An arginine that met the binder through its backbone, its aliphatic stem and its charged tip stood out at this site on a cupin domain-containing protein from Streptomyces. It lay where an arginine-rich stretch of the target ran into a largely hydrophobic strand.

Target sequence: MTMLRMRRPRARPRRRPRPMDVVVDRITLRPGDSTGWHYHLVPVFAVVLSGTLTRILHDGTVEVSPPGAMFVEAAGRDRVHLGHNPGSEPVVLQIAYALPEGAPLSYEAPAPPLCGPAAEITGVAPGCMTA

Starting minibinder, 71 residues: QDHEIARFRVEVLEEEVEGEMTEEEAAREERRLVIQAVTKVIRRLSSQNSPEVRNILLVLRFPARYMRSLQ

This is the structural model for those sequences.
């Protein structure tokens, strides 16, 4: 029974409070609106509340998200993406994420190389938190 | 596009460890803390006056299911 009490590990590491900022943002995209091409440095947790959102991901994948659809947008400078509303009804998107203090919500970027024709979809960019 | 933004300062419980975490361990801990933080805020909002945000709790509970980059 040499494994029974080879040593007594210490109690689990202690936990300490750490402050974080959480942003909750409800976005309305009118027909024809776009987020512009952008990326985040944090994951973005999202649900579509109304309308149908079309997103174009970094690799050219197109995701169409009807009301009730849920998704996570990946973080990274290499995860540039765009959301737009090609339909005739407003899209309401609810998002939430945690940020380091003072960080911008998103960063404007050029279209990824694989998003040829979709790169012409434009609208008001999120504007690196200044728009 | 239009934005309705609210910002909340919350506290989360970070593990104190002796020595340095690997990059993977640090990333895993950061994901846990991020999920904890966002969950705290969304639970508060969904119970008070914004029940439409409740589906974000599902995304937070099963983030891999809703992330395309994980395939």
């Amino acid at each position: 029974m040499t494994m029974l009490r080879m040593r007594r590990p210490r109690a689990r590491p202690r936990r300490r409070p750490r402050p974080m900022d959480v942003v909750v943002d409800r976005i309305t995209l009118r027909p024809g609106d776009s987020t512009g091409w952008h990326y985040h440095l944090v994951p973005v947790f999202a649900v579509v509340l109304s309308g149908t959102l079309t997103r174009i991901l970094h690799d050219g994948t197109v995701e169409v998200s009807p009301p009730g659809a849920m998704f996570v947008e990946a973080a990274g400078r290499d995860r540039v993406h765009l959301g737009h509303n090609p339909g005739s009804e407003p899209v309401v998107l609810q998002i939430a994420y945690a940020l380091p203090e003072g960080a911008p919500l998103s960063y404007e970027a050029p279209a990824p190389p694989l998003c040829g024709p979709a790169a012409e979809i434009t609208g008001v960019a999120p504007g690196c938190m200044t728009a | 596009q239009d934005h309705e933004i609210a910002r909340f300062r919350v506290e989360v419980l970070e593990e104190e460890v002796e020595g340095e975490m690997t990059e993977e361990e640090a990333a895993r801990e950061e994901r846990r803390l991020v999920i904890q933080a966002v969950t705290k805020v969304i639970r508060r909002l969904s119970s008070q006056n914004s029940p439409e945000v409740r589906n974000i709790l599902l995304v937070l509970r099963f983030p891999a299911r809703y992330m395309r980059s994980l395939q």

The binder's strand, residues 2 to 15, paired with that target strand, and binder Val12, Glu14, Glu30 and Leu33 surrounded the arginine, target Arg18. Two binder helices covered a neighboring hydrophobic surface that included target Phe45, Val47 and Met70. All structures and effects on binding described here were computed, not measured.

Incorporating D2E, A6L and L13E into the binder's strand boosted predicted affinity. Glu13 kept the old leucine's packing against target Arg15 and added a salt bridge to it, while binder Glu15 lost its own. Glu2 preserved the backbone pairing with target Thr28 and the salt bridge to Arg30, and Leu6 still paired with target Val24. No one mutation could be credited, and all three were carried forward as the running best.

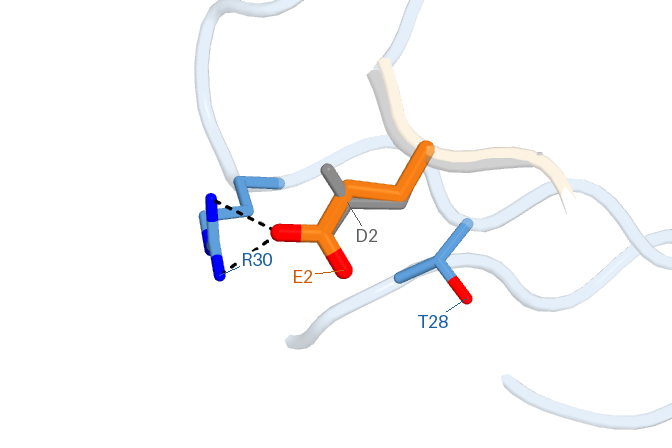
D2E beside target Thr28 and Arg30, with the old side chain gray, the new one orange and target residues blue. These views use one predicted model apiece and draw its polar contacts as dashes; some don't hold up in repeat predictions, and the text doesn't count them.

The next candidate placed E52V in the second helix; predicted affinity decreased relative to the running best. Valine still touched target Leu49 and reached Gln94, but gave up the glutamate's salt bridge to target Arg26. The added packing apparently did not make up for the change, and Glu52 stayed.

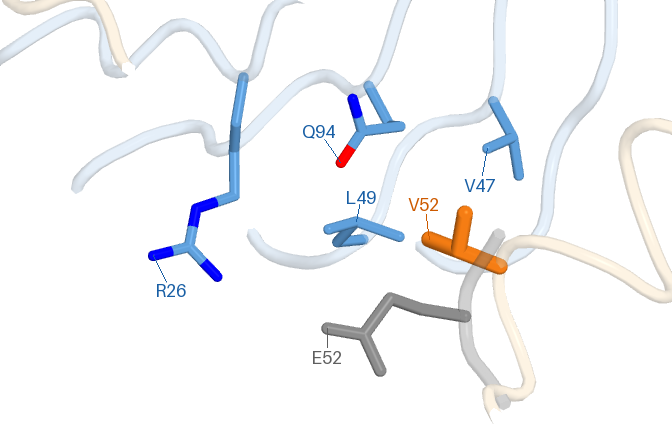
E52V with target Arg26, Val47, Leu49 and Gln94.

Together, E16D, E52N and L58I rendered the binder no more or less sticky in the prediction, and were not kept. Asp16, in the loop after the strand, retained backbone pairing with target Arg14 but lost contact with Arg16. Ile58 lay against target Met70 as leucine had. Asn52 also lacked the bridge to target Arg26, suggesting that its loss alone did not explain the valine result.

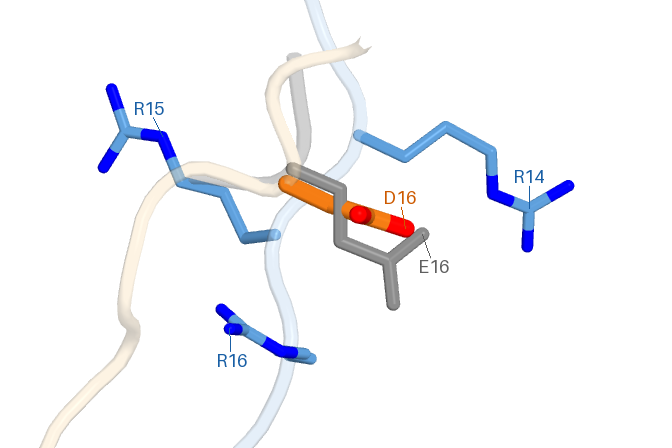
E16D near target Arg14, Arg15 and Arg16.

The E4D candidate was a keeper, predicted to bind the target better. Glu4 had held target Arg26 only through the backbone, whereas the shorter aspartate also packed against it and formed a salt bridge, plausibly because its carboxylate was better placed. Elsewhere, binder Arg9 gained packing with target Glu101 and binder Ala37 left target Met20. This became the running best.

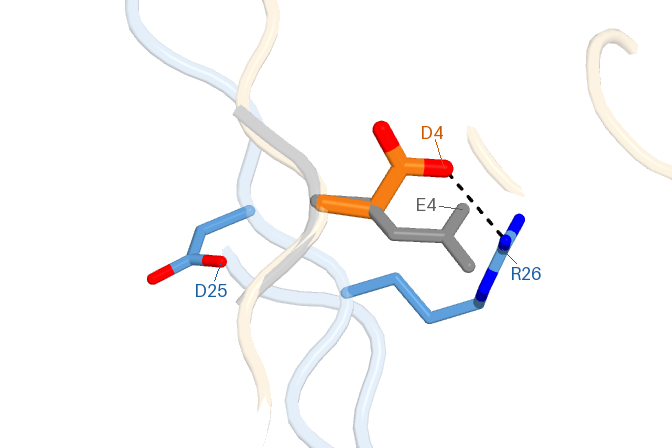
E4D beside target Asp25 and Arg26.

With T39S, the binder's modelled hold on the target was essentially unchanged. Neither threonine nor serine at this position in the first helix made a lasting contact with the target, so removing a methyl group probably mattered little. Thr39 was retained.

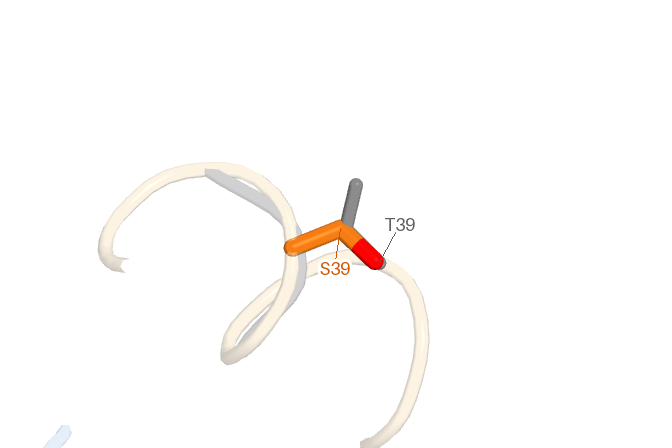
T39S, with no target residue near enough to be drawn.

Incorporating E15I at the end of the strand sharply reduced predicted affinity. Glu15 had only grazed target Arg14 and Arg15, and isoleucine found no stable partner. The binder shifted, separating its Asp4 side chain from target Arg26 and its Leu6 side chain from target Val24. Negative charge may have helped align the strand with the arginines, although the direct contacts hardly explained so large a loss.

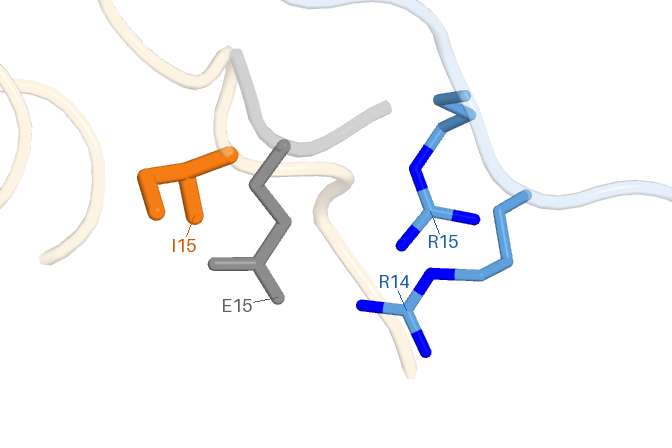
E15I near target Arg14 and Arg15.

Another candidate combined E13D, F62W and R65M; computed affinity fell below that of the running best. Asp13 only brushed target Arg15, where glutamate had packed. In the second helix, Trp62 kept the phenylalanine's contacts with target Phe45, Met70, Phe71 and Val72 and added Ala46, while Met65 lost a marginal contact with target Met70. Binder Val59 lost target Phe45 and Ala46, so the larger ring may have displaced it, but the mutations were not tested separately.

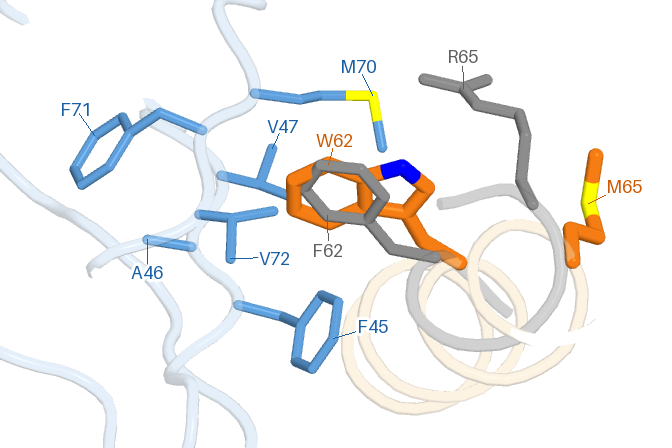
F62W and R65M with target Phe45, Ala46, Val47, Met70, Phe71 and Val72.

E52K left the binder about as sticky as before in the prediction. In this running best, Glu52 scarcely reached target Arg26, which was now bridged to binder Asp4, and lysine made no persistent contact. Tolerance of a charge reversal suggested that position 52 contributed little in this setting. The mutation was not adopted.

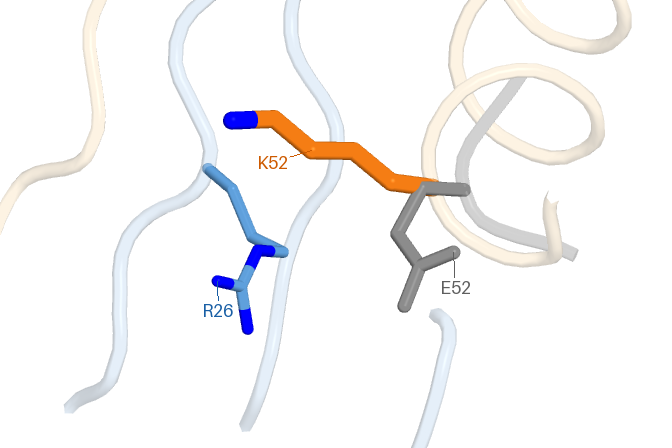
E52K near target Arg26.

The candidate with E2D, E11T and R65A brought no predicted gain or loss. Asp2 formed a salt bridge to target Arg30 that Glu2 no longer made, while binder Arg9 lost its bridge to target Asp21. Thr11 rested on target Pro17 as glutamate had, and Ala65 gave up only a glancing contact with target Met70. These changes were either minor or offsetting, and none was kept.

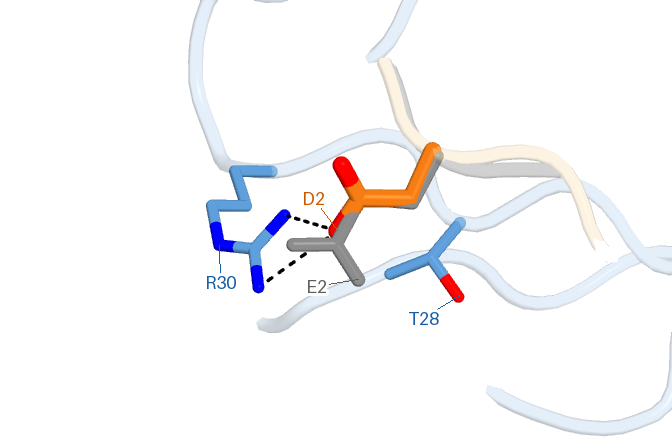
E2D beside target Thr28 and Arg30.

With E2Q, V12W and V59H, the predicted hold loosened greatly and the binder moved on the target. Gln2 still paired with target Thr28, but Trp12 lost the valine's backbone pairing with target Arg18 and lay against Met6, Pro17 and Met20. Val59 had nestled among target Phe45, Ala46, Val47, Gln94, Ile95 and Ala96, whereas histidine merely skimmed Met70. Both valine sites seemed suited to compact hydrophobic side chains, though the loss could not be assigned to either.

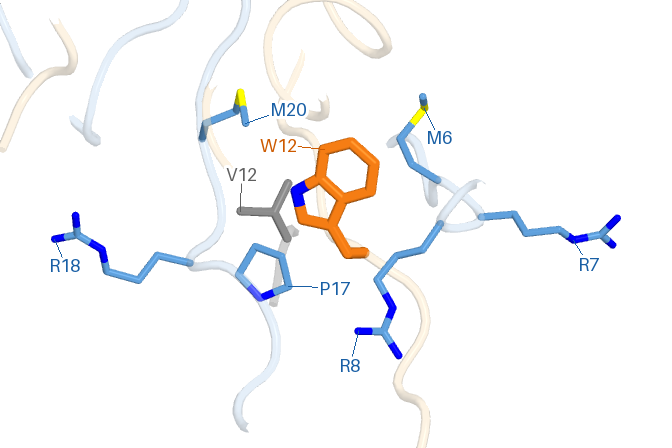
V12W with target Met6, Arg7, Arg8, Pro17, Arg18 and Met20.

Incorporating E14W, E16Y and E30D greatly reduced predicted affinity. Trp14 kept its backbone pairing and its packing against target Arg18, but lost the glutamate's salt bridges to target Arg16 and Arg18. In the first helix, the shorter Asp30 no longer bridged to target Arg18 either. Tyr16 still paired with target Arg14 and now touched Ala11 and Arg16. Taken together, aromatic packing appeared a poor substitute for charge pairing here.

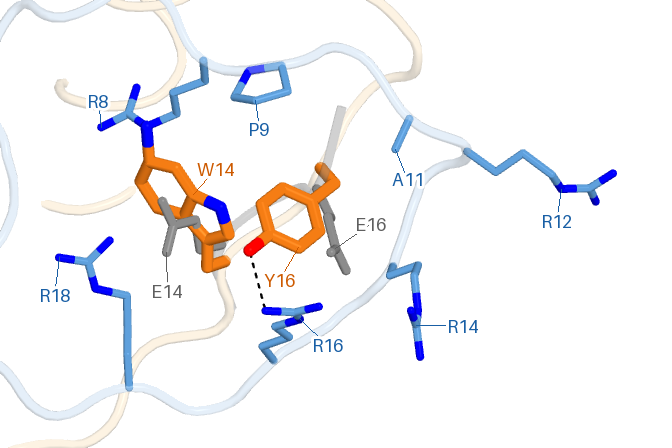
E14W and E16Y among target residues including Ala11, Arg14, Arg16 and Arg18.

A further candidate put L58K in the second helix; predicted affinity roughly matched the running best. Lysine lay against target Val47 and Met70 just as leucine had, presumably using its long aliphatic stem in place of the branched side chain. Leu58 stayed.

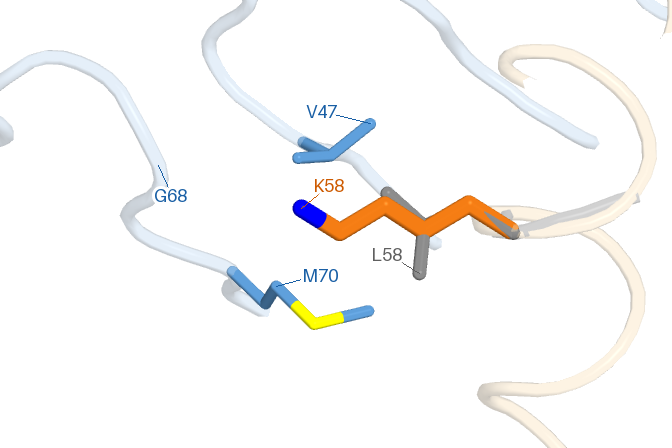
L58K with target Val47, Gly68 and Met70.

N55A made the modelled binder neither more nor less sticky. Alanine preserved the asparagine's contact with target Leu49, which suggested that the amide added little at this helix position. Binder Asp4 lost its packing against target Arg26 without evident cost, and the running best stood.

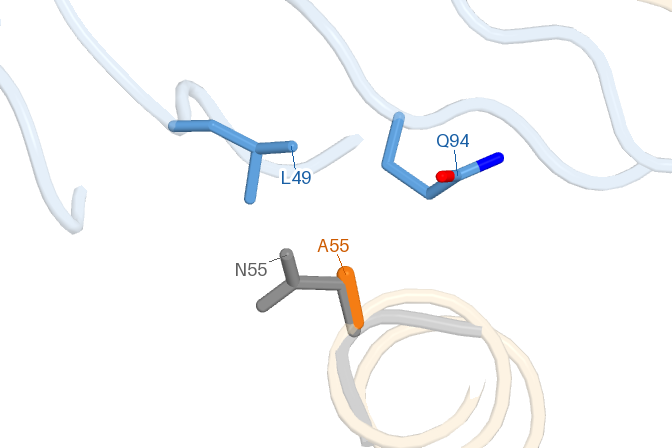
N55A beside target Leu49 and Gln94.

The candidate with E2Q, E14Y and E52D was dropped, as it was predicted to bind far worse. Tyr14 lost the backbone pairing with target Arg16 and the salt bridges to Arg16 and Arg18. Gln2 stayed paired with target Thr28, and Asp52 lost only a faint contact with target Arg26. The binder also shifted, breaking the bridge from its Asp4 to target Arg26. Removing Glu14 was the likeliest cause, though it was not isolated.

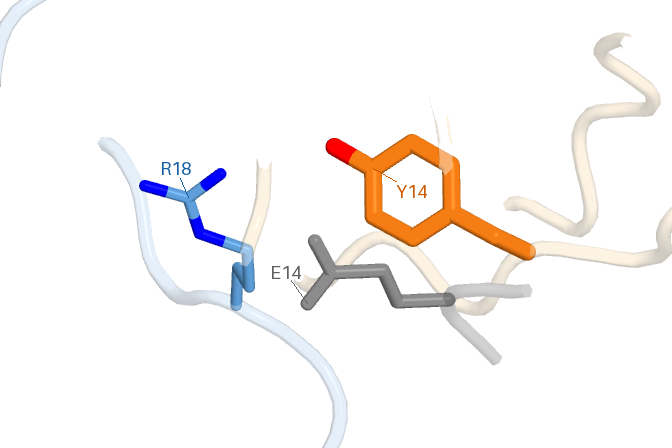
E14Y near target Arg18, with the old binder laid onto the new pose.

With E11Q, the computed hold on the target stayed about the same. The side chain moved from target Pro17 to Pro19. As with threonine earlier, a neutral residue was tolerated, probably because this glutamate supplied packing and had no salt bridge to lose. Glu11 was retained.

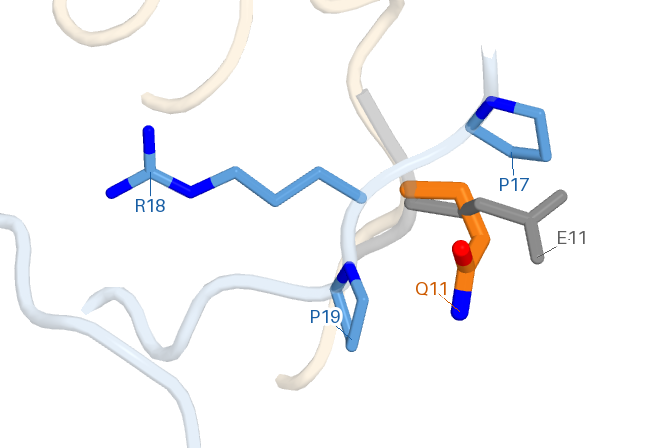
E11Q with target Pro17, Arg18 and Pro19.

Incorporating Q1P, D4E and R65A did not appreciably alter predicted affinity, and none was carried forward. Pro1 remained against target Leu29 but lost the backbone hydrogen bond to Asp33, and Ala65 again left target Met70. Glu4 kept its pairing and packing with target Arg26 but lost the salt bridge. Either the accompanying mutations compensated, or that bridge mattered less than the earlier gain from E4D implied.

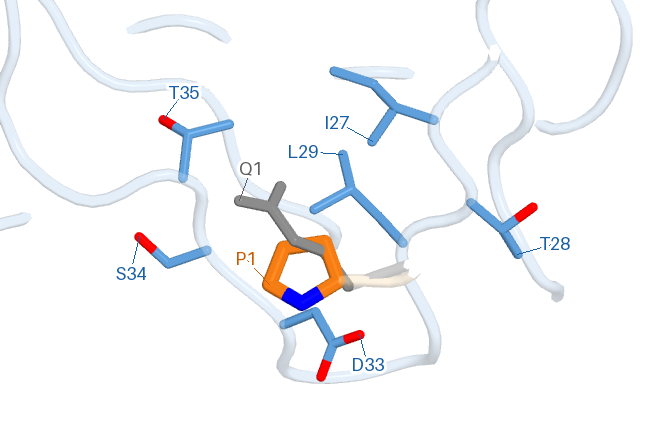
Q1P with target Ile27, Thr28, Leu29, Asp33, Ser34 and Thr35.

The next candidate placed F8K in the middle of the strand; predicted affinity fell far below the running best. Both residues paired with target Val22 through the backbone, so the direct contacts did not explain the drop. Binder Leu6 lost its packing with target Val24, and binder Asp4 its salt bridge to target Arg26. A charge beside the target's valines may have been unfavorable, or phenylalanine may have supported the binder's own fold.

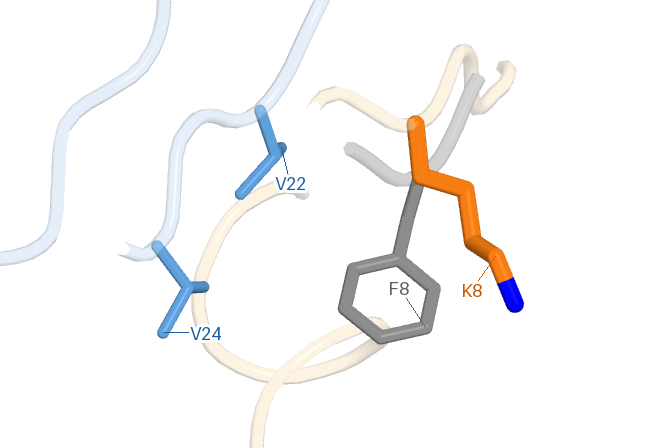
F8K beside target Val22 and Val24.

The best design overall carried D2E, E4D, A6L and L13E. It was predicted to bind far better than the start, with a confidently modelled interface.

Final sequence: QEHDILRFRVEVEEEEVEGEMTEEEAAREERRLVIQAVTKVIRRLSSQNSPEVRNILLVLRFPARYMRSLQ

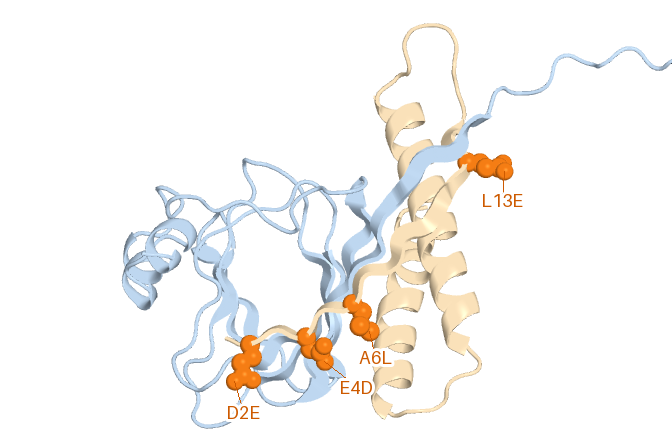
The final complex, with the target pale blue, the binder pale orange and side chains that differ from the start as orange spheres.

The predictions favored a binder strand paired along the target from Arg14 to Thr28, with acidic side chains facing the arginines. In the best design, binder Glu14 and Glu30 met target Arg18, binder Glu13 and Glu15 lay near target Arg15, and binder Asp4 met target Arg26, where aspartate beat glutamate when changed alone. Hydrophobic residues completed the interface: Leu6, Phe8 and a compact Val12 on the binder's strand, and its Val59 and Phe62 over the surface around target Phe45.

The predictions disfavored lysine at binder position 8, isoleucine at 15 and valine at 52. Combined mutations also argued, less directly, against aromatics in place of Glu14, shorter acids at 13 and 30, and larger side chains at 12, 59 and 62. Binder positions 1, 11, 39, 55 and 58 tolerated the substitutions tried, but offered no predicted gain.